Researcher: The target is carbonic anhydrase, with this sequence: MSNSYEQIFENNRKWVESKLSQDQDFFTNLAATQTPEYLYIGCSDSRATAEELMGAKPGEVFVTRNIANVVNTLDMSSTSVIQYAVEHLKVKHIIVCGHYNCGGVKAAMTPQDLGLLNPWLRNIRDVYRLHQAELDAIEDEHKRYDRLVELNVQEQCINVIKMACVQERYITENFPIVHGWVFDLRTGKLIDLEIDFENILKDIQKIYDLTNSDWMMRNK

The starting design is a 68-residue minibinder: GVSREELDRFYRAELGVSYDEDMAAAREELSEVARENGVSEDDVLAAFEDWAESRDLQEAARRWLREN

The two are predicted to dock like this:
């Protein structure tokens, strides 16, 4: 009769046998260089794994998580992960995935109590301020909260598209493409926000070109 | 280039931390991301060092400094 500690190693042995019976090279491939097709940027509050909600196999998705799936273009940890995925892993898709009832988004809507000085909450509060007319017009607080979750994903997608490594690779190789998703924990449904990647990129280039042109003329 | 002092001033204003603090936190988080995804920490940290030299960060800092 094995005890619970010994059962862990018996379970591991069975797991190894199961994986090898399905794919003799499973552990060799797991140990090899990772070649995922997707970068997934999710919320640390999410209870479902990216692989589960996507129906993906191990190694298909490169995952990073933070509070409220924020991408601050100055935040070195998230931007370096994106740069690695784009330049080294050559991912074809970058997904920013939020979820309804996100605690970080709710905290950003609550005045004063939960991090007035927290730079992360400031990122989400900036999204609210940018979309304040639309959000304030929504009378139902639950609907306003859900909409802020969606707008936050949209704005973080824009931040990803602003990154030079994303733009440069897309111009030369037609990838990566940036997507915004919202996951509903209550239903298991995954909602594609249908981010218009190409028009967003075009609009970013207009703003950048106008700013640079004006700056250059003034400094001559 | 932007001086380290100018970069620290920009970082404190925009992120609420110094440049060196953000660099240290980033290295620690990137090591954890590498372990969680089964990739080489050396490879991820090398990409980080390349990013730290990127033109986008310096241009953003230069723009902020012109305005402040």
């Amino acid at each position: 009769m094995s005890n619970s500690y010994e059962q862990i190693f018996e379970n591991n042995r069975k797991w190894v046998e199961s994986k090898l019976s399905q794919d003799q090279d499973f552990f060799t491939n797991l140990a090899a260089t990772q070649t995922p097709e997707y970068l997934y940027i999710g919320c640390s509050d999410s209870r479902a794994t990216a692989e589960e909600l996507m129906g993906a196999k191990p190694g298909e998705v490169f995952v990073t998580r933070n509070i409220a799936n924020v991408v601050n273009t100055l935040d070195m940890s998230s931007t370096s992960v994106i740069q690695y995925a784009v330049e080294h892993l050559k991912v074809k898709h970058i997904i920013v995935c939020g979820h309804y009832n996100c605690g970080g988004v709710k905290a950003a809507m609550t005045p004063q109590d939960l991090g007035l000085l927290n730079p992360w909450l400031r990122n989400i509060r900036d999204v609210y301020r940018l979309h304040q007319a639309e959000l304030d017009a929504i009378e139902d607080e639950h609907k306003r909260y859900d909409r802020l979750v969606e707008l936050n994903v949209q704005e973080q997608c824009i931040n990803v598209i602003k990154m030079a490594c994303v733009q440069e690779r897309y111009i030369t190789e037609n990838f990566p493409i940036v997507h915004g998703w919202v996951f509903d924990l209550r239903t298991g449904k995954l909602i594609d926000l249908e981010i218009d990647f190409e028009n967003i990129l075009k609009d970013i280039q207009k703003i950048y070109d106008l700013t640079n042109s004006d700056w250059m003329m003034r400094n001559k | 280039g932007v001086s380290r002092e100018e970069l620290d001033r920009f970082y404190r204003a925009e992120l609420g931390v110094s440049y060196d603090e953000d660099m240290a936190a980033a290295r620690e988080e990137l090591s954890e991301v590498a372990r969680e995804n089964g990739v080489s920490e050396d490879d991820v940290l090398a990409a980080f060092e390349d990013w730290a030299e990127s033109r986008d960060l310096q241009e953003a800092a230069r723009r902020w400094l012109r305005e402040n």

How does it sit on the target?

Modeller: All the structures and binding outcomes here are computed predictions, not measurements. The binder's first helix lies against target Leu74. Its second runs past target Met76, Ser77 and Val81 to Phe62 and Val63 on a strand. The third covers the target helix from Met76 to Tyr84, and the fourth reaches target Ala164. Each variant is made from the best design so far, the baseline, and compared with it.

Researcher: Would you expect F10R to loosen this binder's hold on the target?

Modeller: Yes, the predicted hold loosens. Phe10, in the binder's first helix, rests on target Leu74, and a charged arginine is probably a poor partner for that hydrophobic side chain. The variant cannot be placed reliably, so its contacts are unknown.

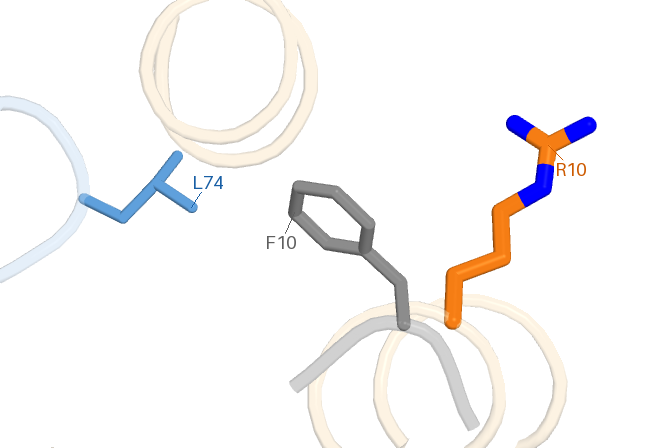
F10R near target Leu74, with the variant overlaid on the earlier pose, the old side chain gray, the new one orange and the target blue. The close-ups each come from a single predicted structure, whose polar contacts are dashed; the description keeps to bonds found in a majority of the models.

Researcher: Does V44Y with F48L help or hurt?

Modeller: It hurts predicted binding. In the binder's third helix, Val44 meets target Tyr84, while Phe48 meets target Met76 and Ser80. Tyrosine may be too bulky for the valine's place, but without a dependable pose or separate edits, neither can be blamed.

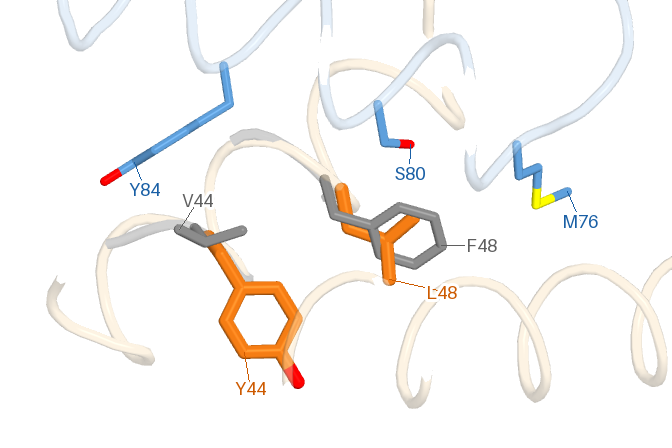
V44Y and F48L with target Met76, Ser80 and Tyr84.

Researcher: Does L30E with D56Q strengthen the binder's hold?

Modeller: No, modelled binding gets weaker, and no clear pose emerges. Binder Leu30, in the second helix, lies against target Ser77, Ser80 and Val81, where burying a charge could be costly. Binder Asp56, in the fourth, hydrogen-bonds to the backbone of target Ala164, so replacing it may also matter.

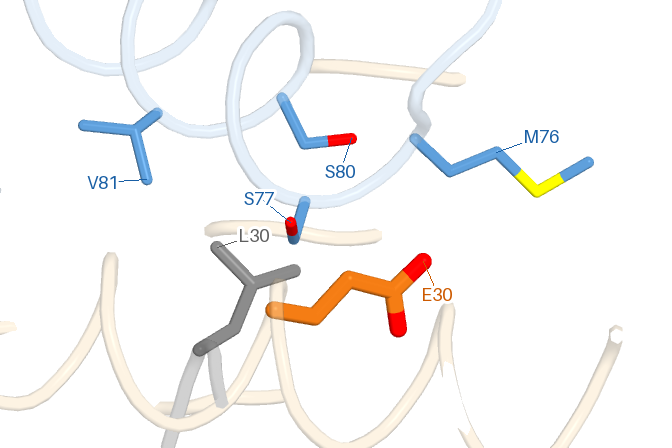
L30E overlaid on the earlier pose, with target Met76, Ser77, Ser80 and Val81.

Researcher: True or false: with D43E and W51F, the binder no longer binds as well as the baseline.

Modeller: False; it is predicted to bind about as well, and the baseline stays. In the binder's third helix, Glu43 only grazes target Tyr84, where aspartate packs. Binder Phe51 keeps tryptophan's packing on target Met76 and Thr79 but loses the Gln83 contact and the hydrogen bond to Thr79. That bond seems dispensable.

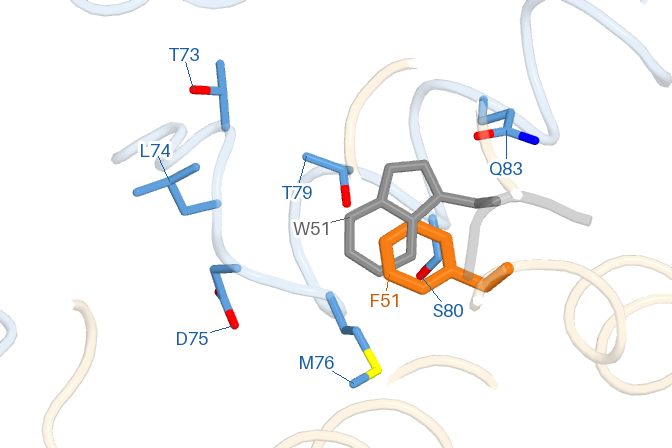
W51F with target residues including Met76, Thr79 and Gln83.

Researcher: Would you expect R63H to loosen the hold?

Modeller: No, the computed hold is essentially unchanged. Neither arginine nor histidine at this spot in the binder's fourth helix makes lasting contact with the target, which likely explains it. The edit is not kept.

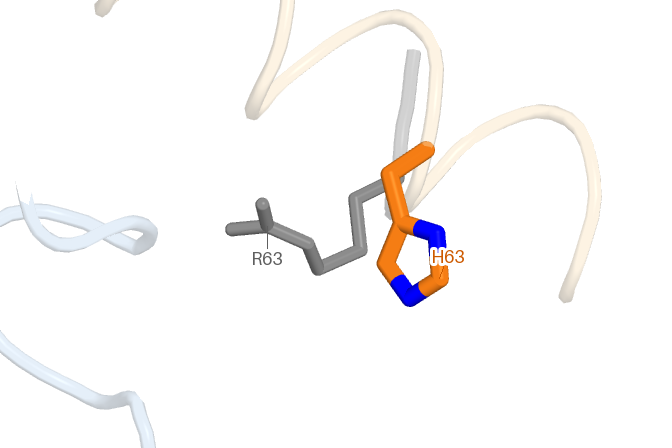
R63H, with the old binder overlaid on the new pose and no target residue near enough to draw.

Researcher: Do A13L and A26L together help or hurt?

Modeller: They hurt, according to the prediction, and leave the placement uncertain. Binder Ala13, in the first helix, just brushes target Arg122, while Ala26 in the second sits against target Met76 and Ser77. Leucine might crowd that close approach, though the pair doesn't isolate it.

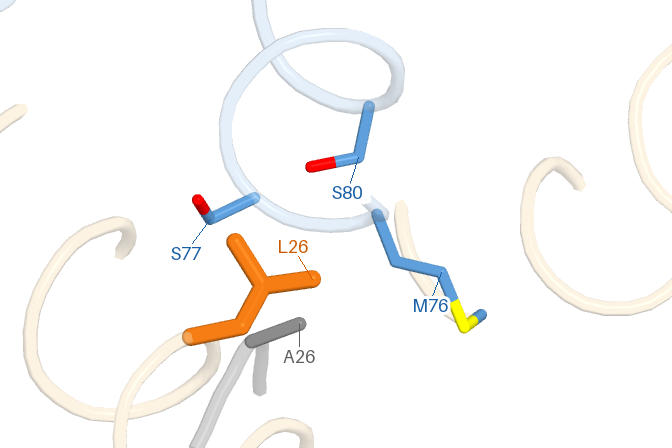
A26L with target Met76, Ser77 and Ser80.

Researcher: Does F48A with D50R strengthen the hold?

Modeller: Yes, predicted binding strengthens, and this becomes the baseline. Both edits are in the binder's third helix. Ala48 gives up phenylalanine's packing on target Met76 and Ser80, retaining only a light touch on Ser80. Where binder Asp50 hardly reaches target Gln83, Arg50 forms a salt bridge with target Glu87. Binder Asp22 also gains a hydrogen bond to the target's Met76 backbone, and binder Asp43 meets target His88. The new charge pair plausibly contributes, but the credit belongs to both edits together.

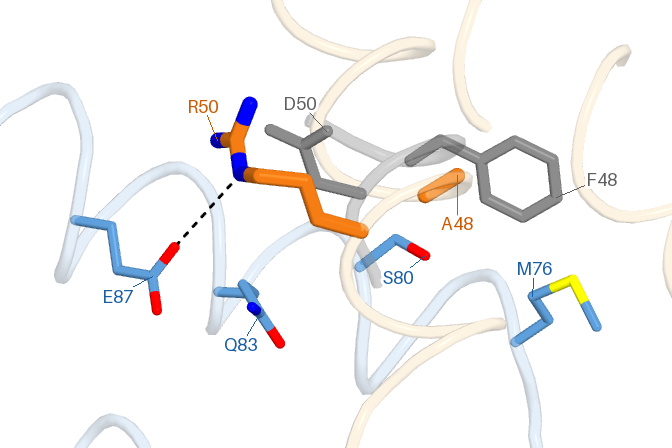
F48A and D50R with target Met76, Ser80, Gln83 and Glu87.

Researcher: True or false: with E29Q and D56R, the binder falls short of this baseline.

Modeller: True, it is expected to bind less well. Gln29, in the binder's second helix, keeps glutamate's hydrogen bond and packing with target Ser77. Binder Arg56 loses both kinds of contact with target Ala164 and merely skims Lys162. Elsewhere, hydrogen bonds to target Arg122 and Ser80 appear, while packing on Val63 and His88 goes. I suspect the lost Ala164 attachment, though it isn't isolated here.

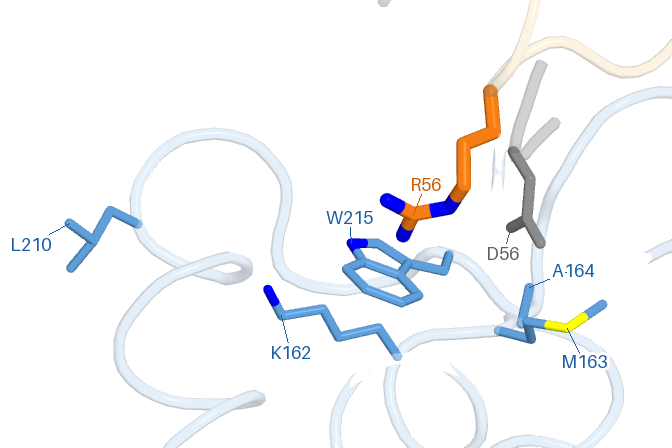
D56R with target Lys162, Met163, Ala164, Leu210 and Trp215.

Researcher: Would you expect N37H with D43E to loosen the hold?

Modeller: Yes, the predicted hold loosens greatly, with no trustworthy pose. Asn37, in the binder's second helix, nestles against target Phe62 and Val63 and hydrogen-bonds to the Val63 backbone. Binder Asp43 contacts target Tyr84 and His88. Since D43E is tolerated in an earlier pairing, the likelier problem is that histidine's ring cannot reproduce the small amide's fit.

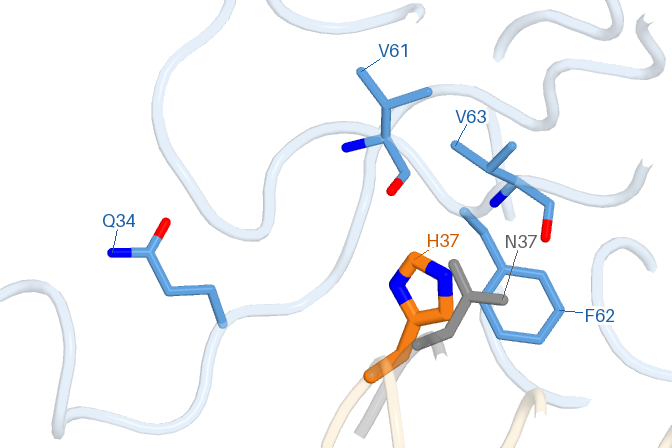
N37H with target Gln34, Val61, Phe62 and Val63.

Researcher: Does D22L with V39W help or hurt?

Modeller: It hurts modelled binding badly. Leucine has no polar side chain to stand in for binder Asp22, in the second helix, at the target's Met76 backbone. Binder Val39, in a loop, fits against target Gln34, Phe62 and Tyr84, where tryptophan may be too large. The variant has no reliable placement, and either edit could be responsible.

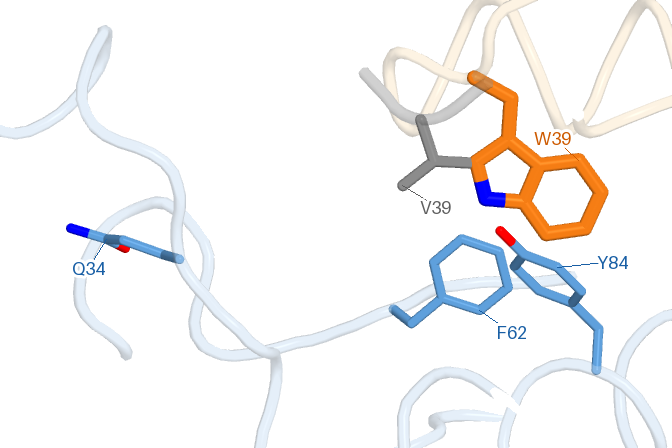
V39W with target Gln34, Phe62 and Tyr84.

Researcher: Does D22W with N37L strengthen the hold?

Modeller: No, predicted binding gets far weaker, and the pose is unresolved. Binder Asp22 and Asn37 hydrogen-bond to the target backbone at Met76 and Val63, respectively. Leucine is near asparagine's size but lacks its amide, while tryptophan adds considerable bulk. Both could disturb the fit.

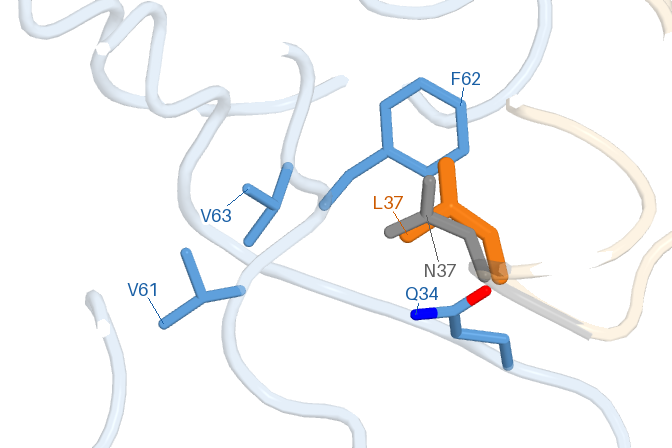
N37L overlaid on the earlier pose, with target Gln34, Val61, Phe62 and Val63.

Researcher: True or false: with L30K and N37S, the binder no longer matches the baseline.

Modeller: True, its computed binding is much poorer, with no settled pose. Lysine puts a charge where binder Leu30 lies against target Ser77 and Ser80. Serine is polar like binder Asn37, but may be too short to reach the target's Val63 backbone. Their effects can't be separated.

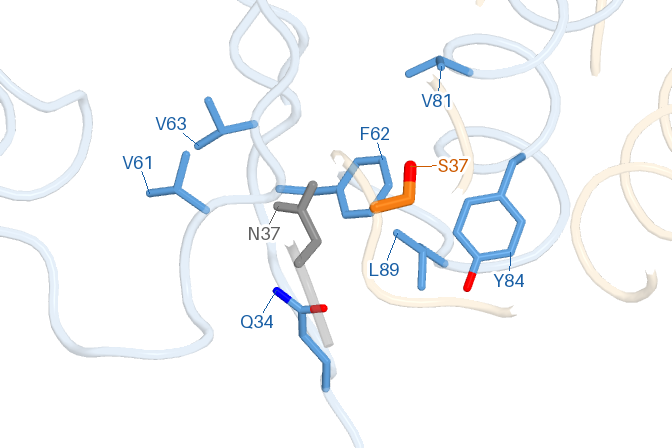
N37S overlaid on the earlier pose, with target residues including Phe62, Val63, Val81 and Tyr84.

Researcher: Would you expect D56L to loosen the hold?

Modeller: Yes, the modelled hold loosens. Binder Asp56 packs against target Ala164 and bonds to its backbone, whereas leucine finds no stable partner. The binder shifts: its Ala47 and Ala48 gain packing on target Gln83 and Met76, but its Phe10, Tyr11 and Glu14 each lose an interaction with target Leu74. This single edit suggests that the aspartate helps position the whole binder.

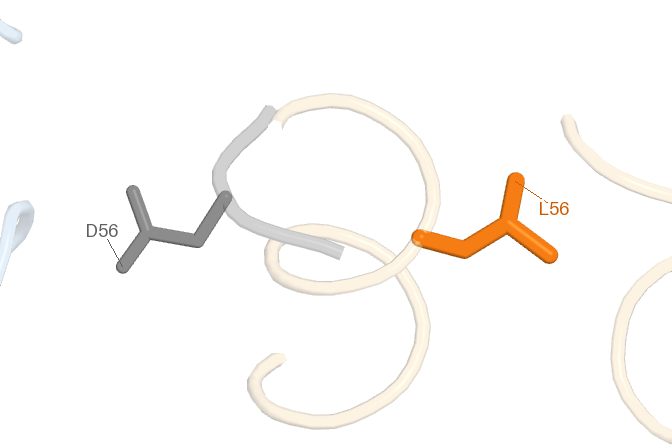
D56L, with the old binder overlaid on the new pose and no target residue near enough to draw.

Researcher: Does N37Y with A48E help or hurt?

Modeller: It hurts severely in the prediction, and the new contacts can't be assigned. Tyrosine puts a large ring where binder Asn37 bonds to the target's Val63 backbone. Glutamate adds length and charge where binder Ala48 lightly touches target Ser80. Crowding at either site is plausible.

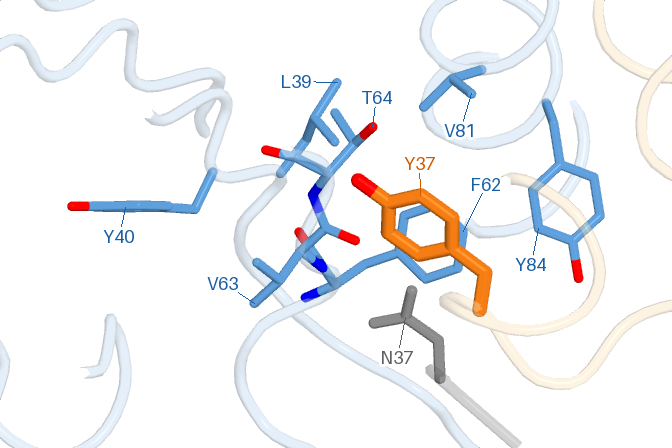
N37Y overlaid on the earlier pose, with target residues including Phe62, Val63, Thr64 and Tyr84.

Researcher: Does R55H strengthen the hold?

Modeller: No, predicted binding stays roughly where it is. Arg55, in the binder's fourth helix, only brushes target Leu210, while histidine settles against target Trp215. That contact apparently brings no net gain, so the baseline stands.

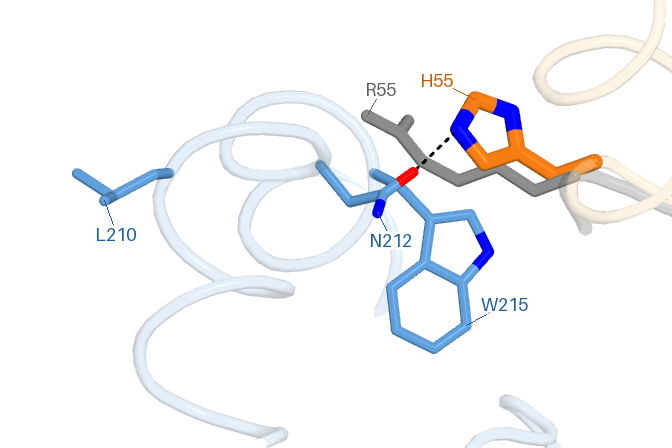
R55H with target Leu210, Asn212 and Trp215.

Researcher: True or false: with R55L, the binder no longer binds as well as the baseline.

Modeller: True, it is predicted to bind far less well, and it has no convincing pose. Binder Arg55's faint contact with target Leu210 doesn't explain so large a drop. Since histidine is tolerated, the position may need polarity more than a full positive charge.

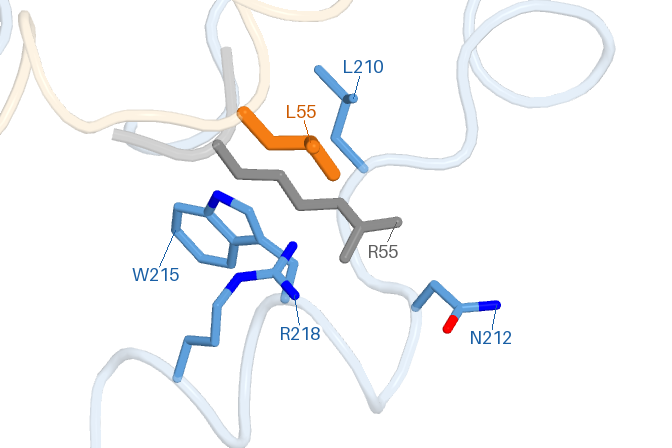
R55L with target Leu210, Asn212, Trp215 and Arg218.

Researcher: Would you expect L15M with W51Y to loosen the hold?

Modeller: No, the predicted hold tightens, and both edits join the baseline. Met15, in the binder's first helix, keeps leucine's contact with target Leu74 and adds Asp75. Binder Tyr51 retains tryptophan's packing on target Met76 and Thr79, trades Leu74 for Gln83 and Met163, and hydrogen-bonds to the Thr73 backbone. Binder Asp22 and Ala47 also gain packing on target Met76 and Gln83, respectively. Tyrosine's hydroxyl may supply what the earlier phenylalanine lacks, but methionine could contribute too.

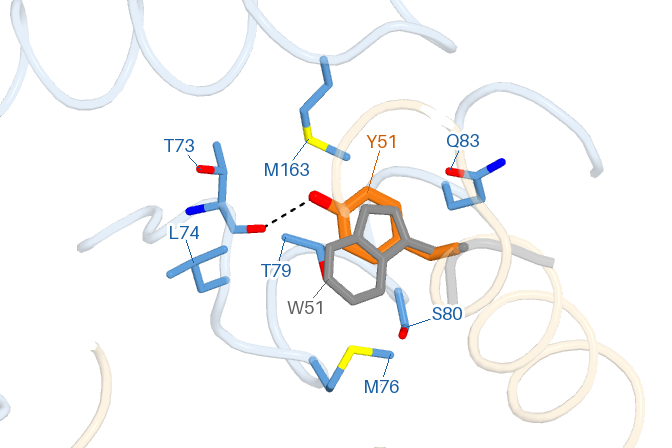
W51Y with target residues including Thr73, Met76, Thr79, Gln83 and Met163.

Researcher: Does D22S help or hurt?

Modeller: It helps predicted binding greatly, and is kept. Binder Asp22 packs against target Met76 and bonds to its backbone, but sits near the similarly negative target Asp75. Serine only grazes target Leu74 and Met76, and binder Met15 loses its contact with target Asp75. Relief of repulsion probably outweighs those losses. Leucine and tryptophan also remove the charge, yet their variants fare far worse, so either a small polar residue matters here or their partner edits mask the benefit.

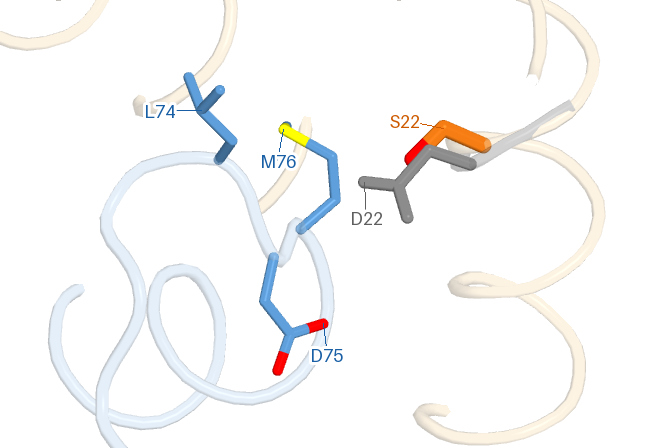
D22S with target Leu74, Asp75 and Met76.

Researcher: Which design comes out best overall?

Modeller: That one, carrying L15M, D22S, F48A, D50R and W51Y. Its predicted binding is far better than the starting design's, and its confidently modelled interface includes a salt bridge from binder Arg55 to target Glu168. Its sequence is: GVSREELDRFYRAEMGVSYDESMAAAREELSEVARENGVSEDDVLAAAERYAESRDLQEAARRWLREN

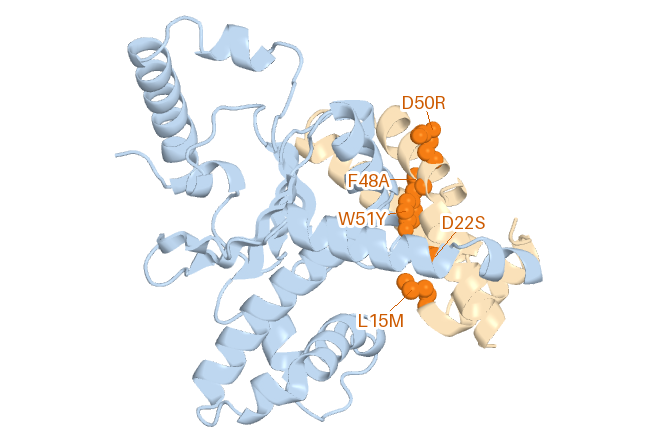
The final complex, with the target pale blue, the binder pale orange and the side chains that differ from the start as orange spheres.

Researcher: So what does this target want from a binder?

Modeller: The predictions favor hydrophobic cover, with binder Phe10 and Met15 on target Leu74, and binder Ala26, Leu30, Val39 and Val44 along the target helix from Met76 to Tyr84. Around that, they favor hydrogen bonds to the target backbone: binder Asn37 to Val63, binder Tyr51 to Thr73 and binder Asp56 to Ala164. The target's acidic residues appear best met by arginine at binder position 50, facing Glu87, a polar side chain at 55, and a small neutral serine at 22, near Asp75.

They argue against charge at binder positions 10 and 30, leucine at 55 or 56, extra bulk at 26, 39 and 44, and replacing binder Asn37. The evidence at 10, 22, 55 and 56 comes from single edits; the rest comes from pairs and is less certain.